Changes to a minibinder against a Chloroflexota methyltransferase

The target is methylated-DNA--[protein]-cysteine S-methyltransferase from Chloroflexota, possibly one domain of it: MYGPMIAAASARGVCRLLPPGQRMDDLVRWLERHAPEARLEPDEAADWGLRVQVPEYLAGRRRAFTVPLDLRGTPFQRAVWRAVCAIPYGETRSYADIARAVGRPGAWRAVGAANAVNPVCLVIPCHRVIGADGTVKGYAGGVLNRHLLLAIERDRPGGS

The starting design is a 64-residue minibinder: DKISIIEFGFEENLRDFRAYKNYLEKFIKIAEKEFDPDDEELKRELEEMKKSLKKMEKYLKENQ

Co-folded model of the target and the binder:
Amino acid sequence: MYGPMIAAASARGVCRLLPPGQRMDDLVRWLERHAPEARLEPDEAADWGLRVQVPEYLAGRRRAFTVPLDLRGTPFQRAVWRAVCAIPYGETRSYADIARAVGRPGAWRAVGAANAVNPVCLVIPCHRVIGADGTVKGYAGGVLNRHLLLAIERDRPGGS
Amino acid sequence: DKISIIEFGFEENLRDFRAYKNYLEKFIKIAEKEFDPDDEELKRELEEMKKSLKKMEKYLKENQ
């Protein structure tokens, strides 16, 4: 996971963060679906702290983001993403745990689908959601990237 | 209404850049040992990680 990261933000917060390797065309298509009337401006407005906080997190120096989010999705998707944001650094939860947290016990498959379309990787820590058997399907950043992020969180310098 | 497009990376903080590179390098060694080499999706993902590591090493060599 190296290379320029691409994000989109509104006056309310970050609405999209692409992992490295995805292209501007992918972002534009996403925006056509989720912000069809938006005026797109290159690299001019507040990034809400992304340029500082993402490198700090990947370096193992940051445990929590303070970046505001402009979540664009169904009410169920947004509830799932907010519950995922509540998972503490270095911890994991199952899909069933998240389903219970959003008041929909039994909806673990739907939670998995929502986790897979996480619009703001890292800030919404979808890598902290796992199957009961440790399997990962639909993680937006890939299976190995999930394990890398969890390894970083466990090996934090100076932390206990 | 108004959406800013933001591009960013590590290049302004070489300490953070090196720290992440070290995590990635260590992880690649573990992944080569522990994940199924016949899983084509994981194989492709691992190769992308290796390409990233090479780019980071080249950047550090050129900017020391």
């Amino acid at each position: 996971m190296y290379g320029p990261m691409i994000a989109a933000a509104s006056a309310r917060g970050v609405c999209r963060l692409l992992p490295p390797g995805q292209r501007m065309d992918d972002l534009v298509r996403w925006l056509e679906r989720h912000a069809p009337e938006a005026r797109l401006e290159p690299d001019e407005a507040a990034d809400w702290g992304l340029r500082v906080q993402v490198p700090e997190y990947l370096a193992g120096r940051r445990r929590a983001f303070t970046v505001p989010l402009d979540l664009r999705g169904t009410p169920f998707q947004r509830a799932v993403w907010r519950a995922v944001c509540a998972i503490p650094y270095g911890e994991t939860r199952s899909y069933a745990d998240i389903a219970r947290a959003v008041g929909r016990p039994g909806a673990w498959r739907a939670v998995g689908a929502a986790n897979a379309v996480n619009p703001v990787c890292l800030v919404i820590p979808c890598h902290r959601v796992i199957g009961a058997d440790g399997t990962v399907k639909g993680y937006a950043g890939g299976v190995l990237n999930r394990h890398l992020l969890l390894a970083i969180e466990r090996d934090r310098p100076g932390g206990s | 209404d108004k959406i800013s497009i933001i591009e960013f990376g590590f290049e302004e903080n070489l300490r953070d850049f090196r720290a992440y590179k070290n995590y990635l390098e260590k992880f690649i060694k573990i992944a080569e040992k522990e994940f199924d080499p016949d899983d084509e999706e994981l194989k492709r993902e691992l190769e992308e990680m290796k390409k990233s590591l090479k780019k980071m090493e080249k950047y550090l060599k050129e900017n020391q």

The binder opens with a strand that pairs, backbone to backbone, with target residues M5, A7, A9, R39, E41 and D43. Its first helix lies against target P55, L58, A59 and L148. Its second helix reaches from the start of a target helix, at V143 to N145, across to target Y2. All structures and binding effects here are computed, not measured.

Each candidate is made from the baseline, the best design so far, and compared with it. Changed positions are always the binder's.

Candidate 1. The change is F to R at position 27, in the first helix, where the ring rests against target L144, H147 and L148. Binding drops sharply, per the model. R27 finds no stable partner, and binder L42 loses target V143 and L144. A charged, flexible side chain probably cannot cover this largely hydrophobic patch, and the neighbouring packing loosens with it.

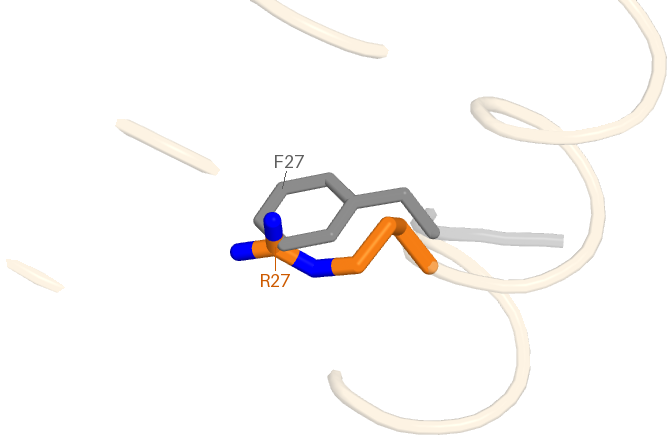
F to R at position 27, with the old binder laid onto the new pose and no target residue near enough to draw; close-ups show the old side chain gray, the new one orange and target residues blue. Here and below, any dashes link polar atoms that lie close in one sampled model; only those that persist from model to model count as bonds in the text.

Candidate 2. The second helix takes E to A at position 45 and M to L at position 56. E45 lies against target G142 to L144 and hydrogen-bonds to the backbone of V143 to N145, while M56 touches target Y2. The predicted effect on affinity is strongly detrimental. L56 still reaches Y2, but A45 retains only a contact with L144. A carboxylate suits the exposed backbone amides at the start of a helix, so its loss is a plausible cause, though the two changes are not separated.

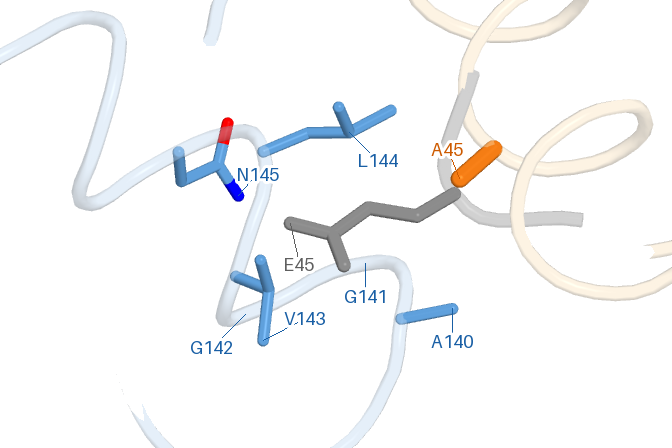
E to A at position 45, beside target G142, V143, L144 and N145.

Candidate 3. This time the only change is E to M at position 45, replacing the side chain that bonds to the backbone of target V143 to N145. Modelled engagement of the target wanes. M45 touches only L144, and binder M49 loses target L148. Methionine has similar reach to glutamate, which suggests that this helix end prefers a polar partner to a greasy one.

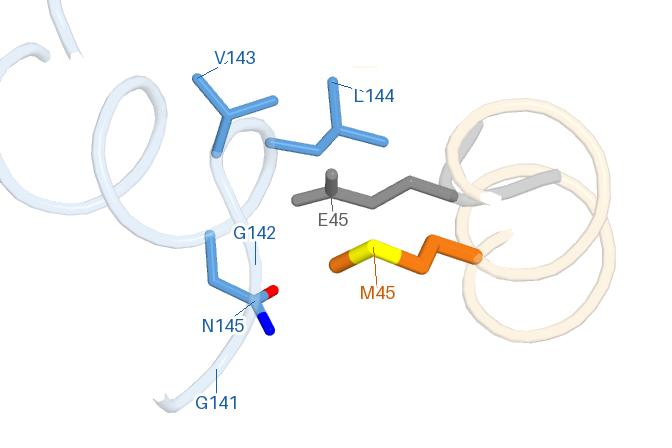
E to M at position 45, with target G141 through N145.

Candidate 4. The change is Y to E at position 20, in the first helix. The tyrosine sits among target M1, L58, L148 and I152 and hydrogen-bonds to the M1 backbone. Here predicted binding gets much worse. Of those partners, E20 keeps only L58. The likely cost is losing a broad ring and placing a charge among hydrophobic side chains.

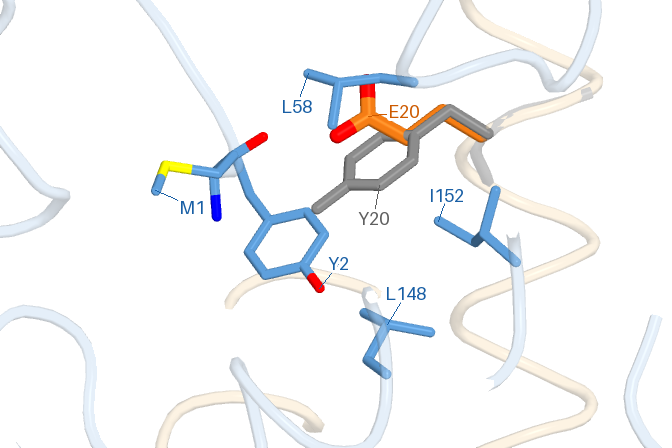
Y to E at position 20, among target M1, Y2, L58, L148 and I152.

Candidate 5. This candidate pairs I to W at position 5, in the strand, with F to L at position 10, in the following loop. I5 touches target M24 and L27, and F10 touches target P55 and L58. Binding rises, per the model, and this becomes the baseline, with both changes carried forward. W5 keeps the old contacts and adds target A8, L40, E41 and P42, while L10 keeps its own and adds Y2. Wider coverage or a better-fitting loop could explain the gain, but neither change can be credited alone.

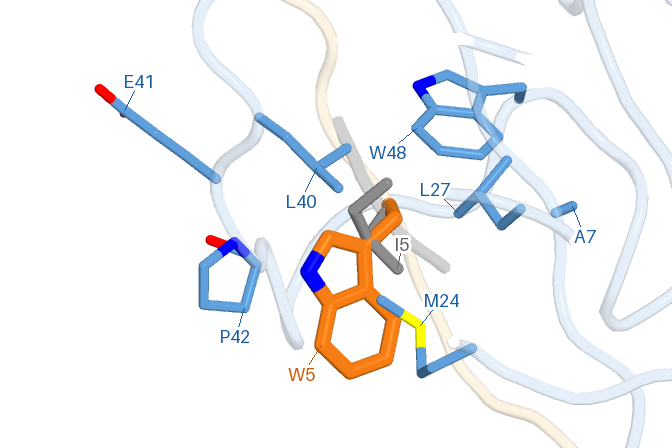
I to W at position 5, near target M24, L27, L40, E41 and P42.

Candidate 6. The changes are F to L at position 8 and D to E at position 16. F8, in the strand, contacts target M5, L17, L50, R51 and V54. D16, in the first helix, lies by target P55 and A59 and forms a salt bridge with R61. No effect on affinity is expected. L8 gives up L17 and V54 but keeps its backbone bond to M5, while E16 preserves the salt bridge and adds E56. Both appear conservative enough to be tolerated together, and the baseline stands.

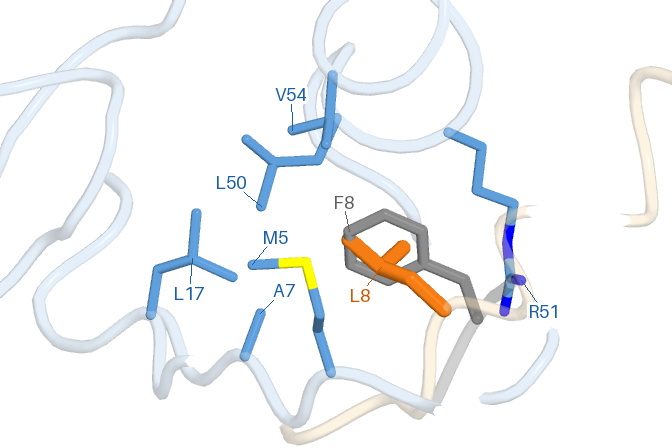
F to L at position 8, with target M5, L17, L50, R51 and V54.

Candidate 7. The change is A to V at position 19, a first-helix residue that touches target A59. Predicted engagement persists unchanged. V19 also meets only A59, so the extra methyl groups seem to fit without finding anything new.

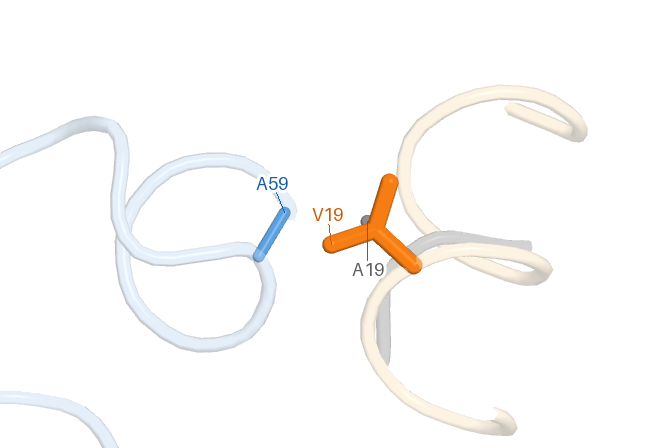
A to V at position 19, next to target A59.

Candidate 8. The change is W to Y at position 5, where the indole spans target A8, M24, L27 and L40 to P42. Modelled binding stays about where it was. Y5 reaches the same residues and keeps the backbone bonds to E41 and D43, so nothing specific to tryptophan appears to be required.

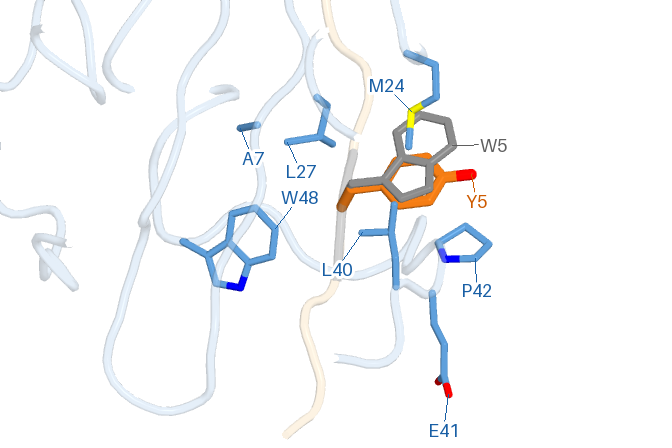
W to Y at position 5, with target M24, L27, L40, E41 and P42.

Candidate 9. The change is I to V at position 3, a strand residue lodged among target A9, S10, C15, L31, A38 and L40. Binding holds steady, per the model. V3 no longer reaches A9, S10 or C15, but its backbone still pairs with R39 and E41. That pairing and the remaining hydrophobic contacts are probably sufficient.

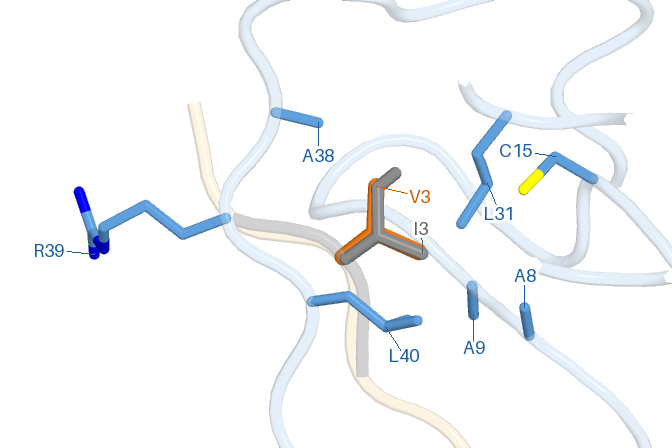
I to V at position 3, near target A9, C15, L31, A38 and L40.

Candidate 10. The same isoleucine, beside target C15, L31 and L40, now grows: I to F at position 3. No appreciable effect on affinity is expected. F3 keeps all the old partners and adds target A35 and R72. The site evidently accepts several sizes of hydrophobic side chain without rewarding bulk.

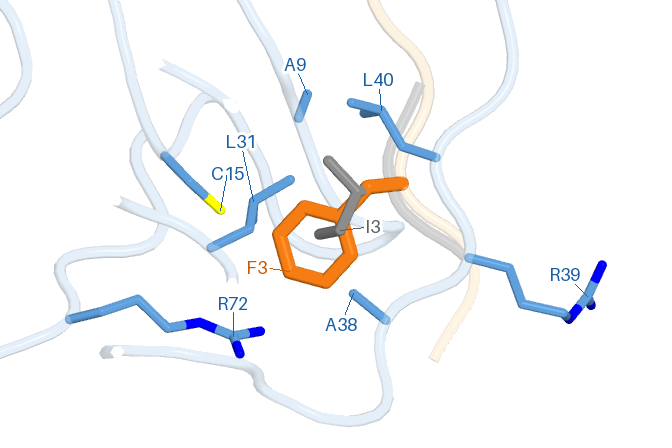
I to F at position 3, with target C15, L31, A38, L40 and R72.

Candidate 11. The change is E to Q at position 45, the residue capping the target helix at V143 to N145. Computed engagement remains at the baseline level. Q45 still hydrogen-bonds to the backbone of V143 and L144, though not N145. Set beside the methionine result, this suggests that polarity matters more here than negative charge.

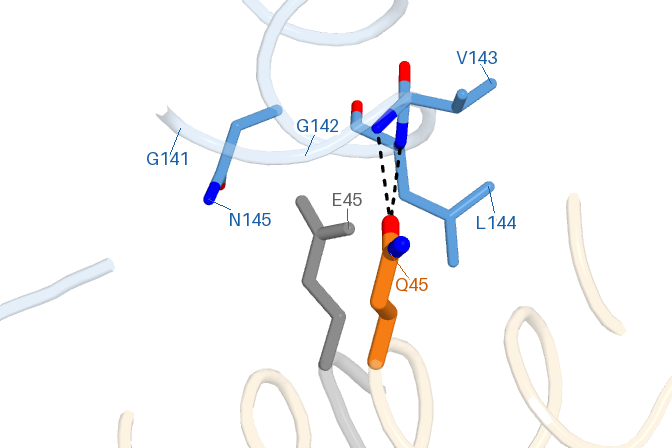
Position 45 changed from E to Q, against target G141 through N145.

Candidate 12. The change is F to A at position 8, removing the ring that sits among target M5, L17, L50, R51 and V54. Predicted binding stays roughly where it was. A8 touches only L50 and R51 and keeps the backbone bond to M5. Despite its extensive contacts, the ring seems to contribute little that the strand pairing does not already secure.

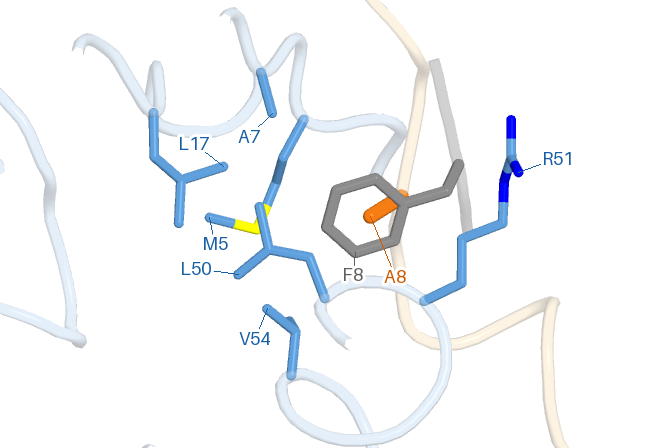
F to A at position 8, among target M5, L17, L50, R51 and V54.

Candidate 13. The change is W to A at position 5, taking away the indole that covers target A8, M24, L27 and L40 to P42. Binding holds steady, per the model. A5 has only its backbone bonds to E41 and D43. The tryptophan's packing therefore looks dispensable, and is a doubtful explanation for the gain in candidate 5. The leucine at position 10 may have contributed, but it has not been tested alone.

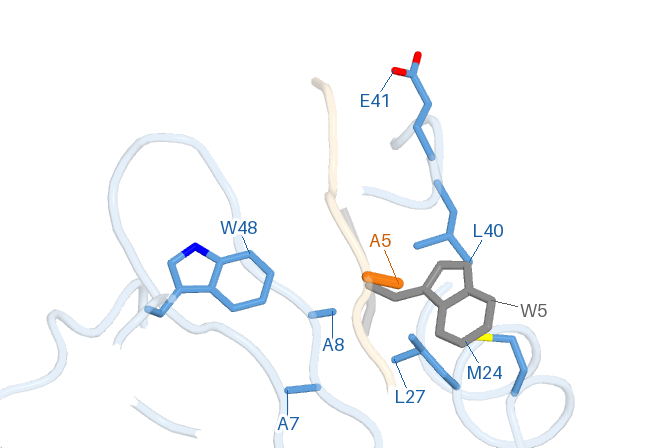
W to A at position 5, with target A8, M24, L27, L40 and E41.

Candidate 14. This candidate combines I to F at position 6 with E to T at position 45. I6, in the strand, touches target A46 and W48, and E45 bonds to the backbone of target V143 to N145. The expected net effect on affinity is negligible. F6 adds side-chain contacts with target A7, D47 and L50, while T45 touches only L144 and loses the hydrogen bonds. Those bonds are thus not always essential. A small polar residue may be acceptable at 45, or F6 may offset a loss there.

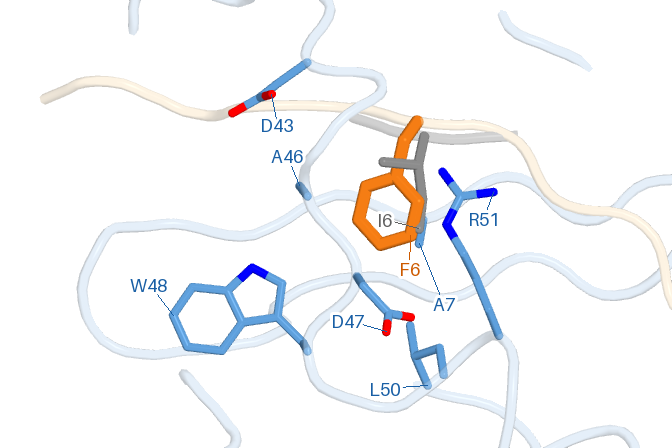
I to F at position 6, near target A7, A46, D47, W48 and L50.

Candidate 15. The change is Y to R at position 20, where the baseline's ring lies among target Y2, L58, L148 and I152. Modelled engagement wanes steeply. R20 touches L58 and V143 instead, and binder F27 and L42 both lose target L144. Since either sign of charge fares badly, the site probably wants a large, mostly nonpolar side chain, which may also hold neighbouring contacts in place.

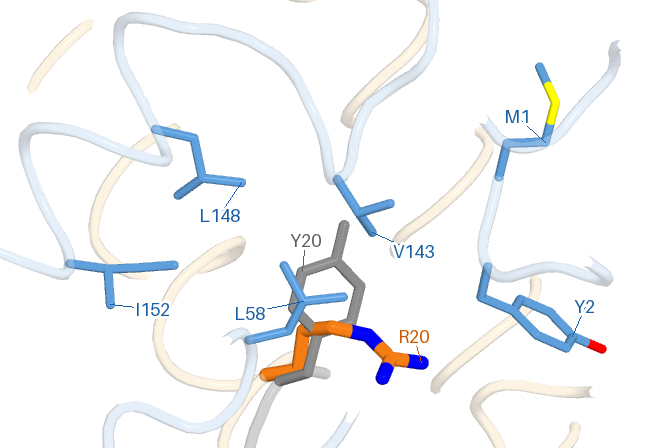
Y to R at position 20, with target Y2, L58, V143, L148 and I152.

Candidate 16. The changes are E to D at position 7, a strand residue touching target P4, and Y to A at position 20, whose ring meets target Y2, L58, L148 and I152. For this pair, predicted binding gets far worse. D7 makes a backbone hydrogen bond to target R51, and A20 keeps Y2 and L58 but loses L148 and I152. The missing ring is the likelier cause, given the other results at 20, although D7 cannot be excluded.

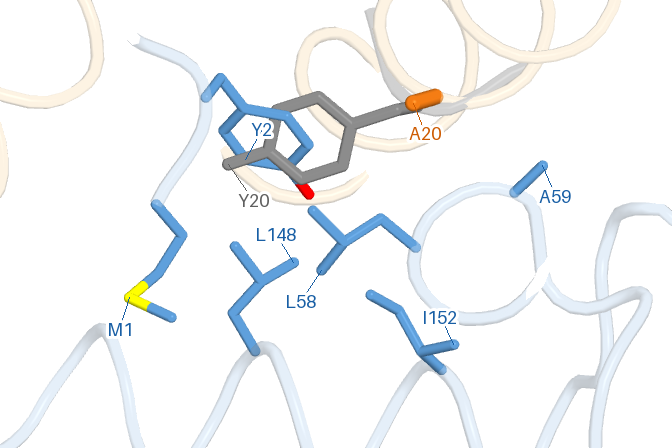
Y to A at position 20, among target Y2, L58, L148 and I152.

Candidate 17. The change is F to Y at position 27, on the patch formed by target L144, H147 and L148. Binding is essentially level, per the model. Y27 keeps the same partners. Unlike arginine, tyrosine preserves the flat aromatic face, which is probably what this patch needs.

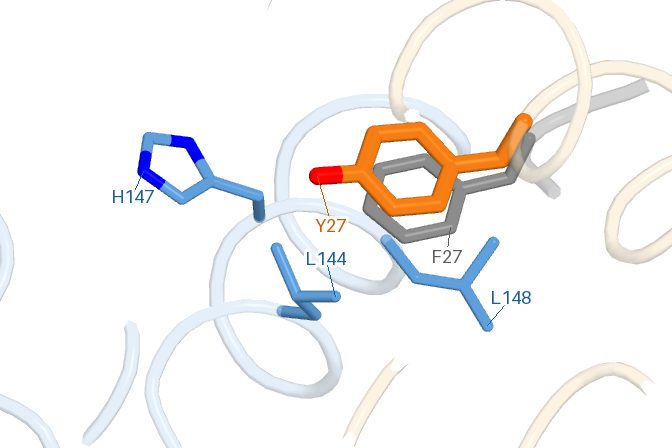
F to Y at position 27, against target L144, H147 and L148.

Candidate 18. The change is I to R at position 6, which pairs with the backbone of target A7 and touches A46 and W48. The predicted effect on affinity is beneficial, and this becomes the baseline. R6 keeps those contacts and adds hydrogen bonds to the backbone of target E44 and A46. Its long stem can lie against W48 while its tip donates to the loop's carbonyls, which phenylalanine cannot do. These bonds likely outweigh the nearby positive charge of target R51.

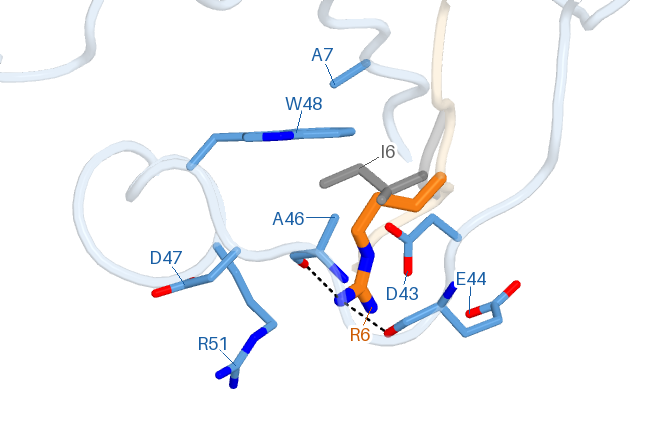
I to R at position 6, with target E44, A46, W48 and R51.

Candidate 19. The changes are W to V at position 5 and M to A at position 49. W5 covers target A8, M24, L27 and L40 to P42, and M49, in the second helix, lies against target L144, N145 and L148. Predicted engagement weakens. V5 keeps M24, L27 and its backbone bonds, while A49 loses its old partners and touches only target M1. Because alanine was tolerated at 5 on the previous baseline, suspicion falls on the lost methionine, though that change is not isolated.

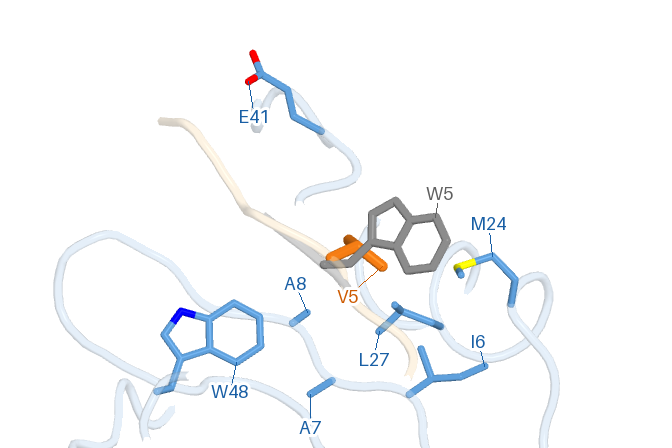
W to V at position 5, near target A8, M24, L27 and E41.

The best design is candidate 18, which carries W at position 5, R at position 6 and L at position 10. It is predicted to bind far better than the starting design, and its modelled interface is a confident one.

Its sequence is: DKISWREFGLEENLRDFRAYKNYLEKFIKIAEKEFDPDDEELKRELEEMKKSLKKMEKYLKENQ

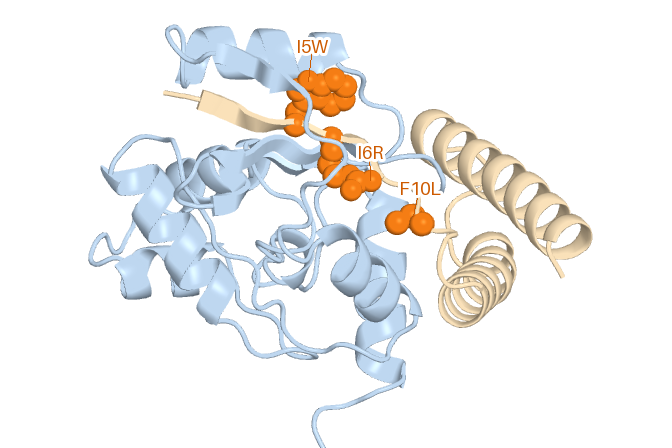
The whole final complex, with the target pale blue, the binder pale orange and the side chains that differ from the start as orange spheres.

For this target, the predictions favor a paired strand combined with helices that cover the hydrophobic surface around target L58, L144, L148 and I152. The most sensitive binder positions are 20 and 27. Keep tyrosine at 20, and phenylalanine or tyrosine at 27. Avoid charged residues at either, and probably small ones at 20. Methionine at 49 also appears worth keeping against target L144 and L148, on less direct evidence.

At position 45, facing the start of the target helix, the predictions favor a polar side chain, with glutamate and glutamine the best supported. Threonine is tolerated in one combination. Avoid methionine there, and probably alanine.

Along the strand, preserve the backbone pairing and use arginine at 6 to reach the backbone of target E44 and A46. Leucine at 10 is favored as tested, alongside the change at 5. Positions 3, 5 and 8 each accept small or large hydrophobic side chains, and 19 accepts alanine or valine, so extra bulk alone at these positions is not expected to strengthen binding.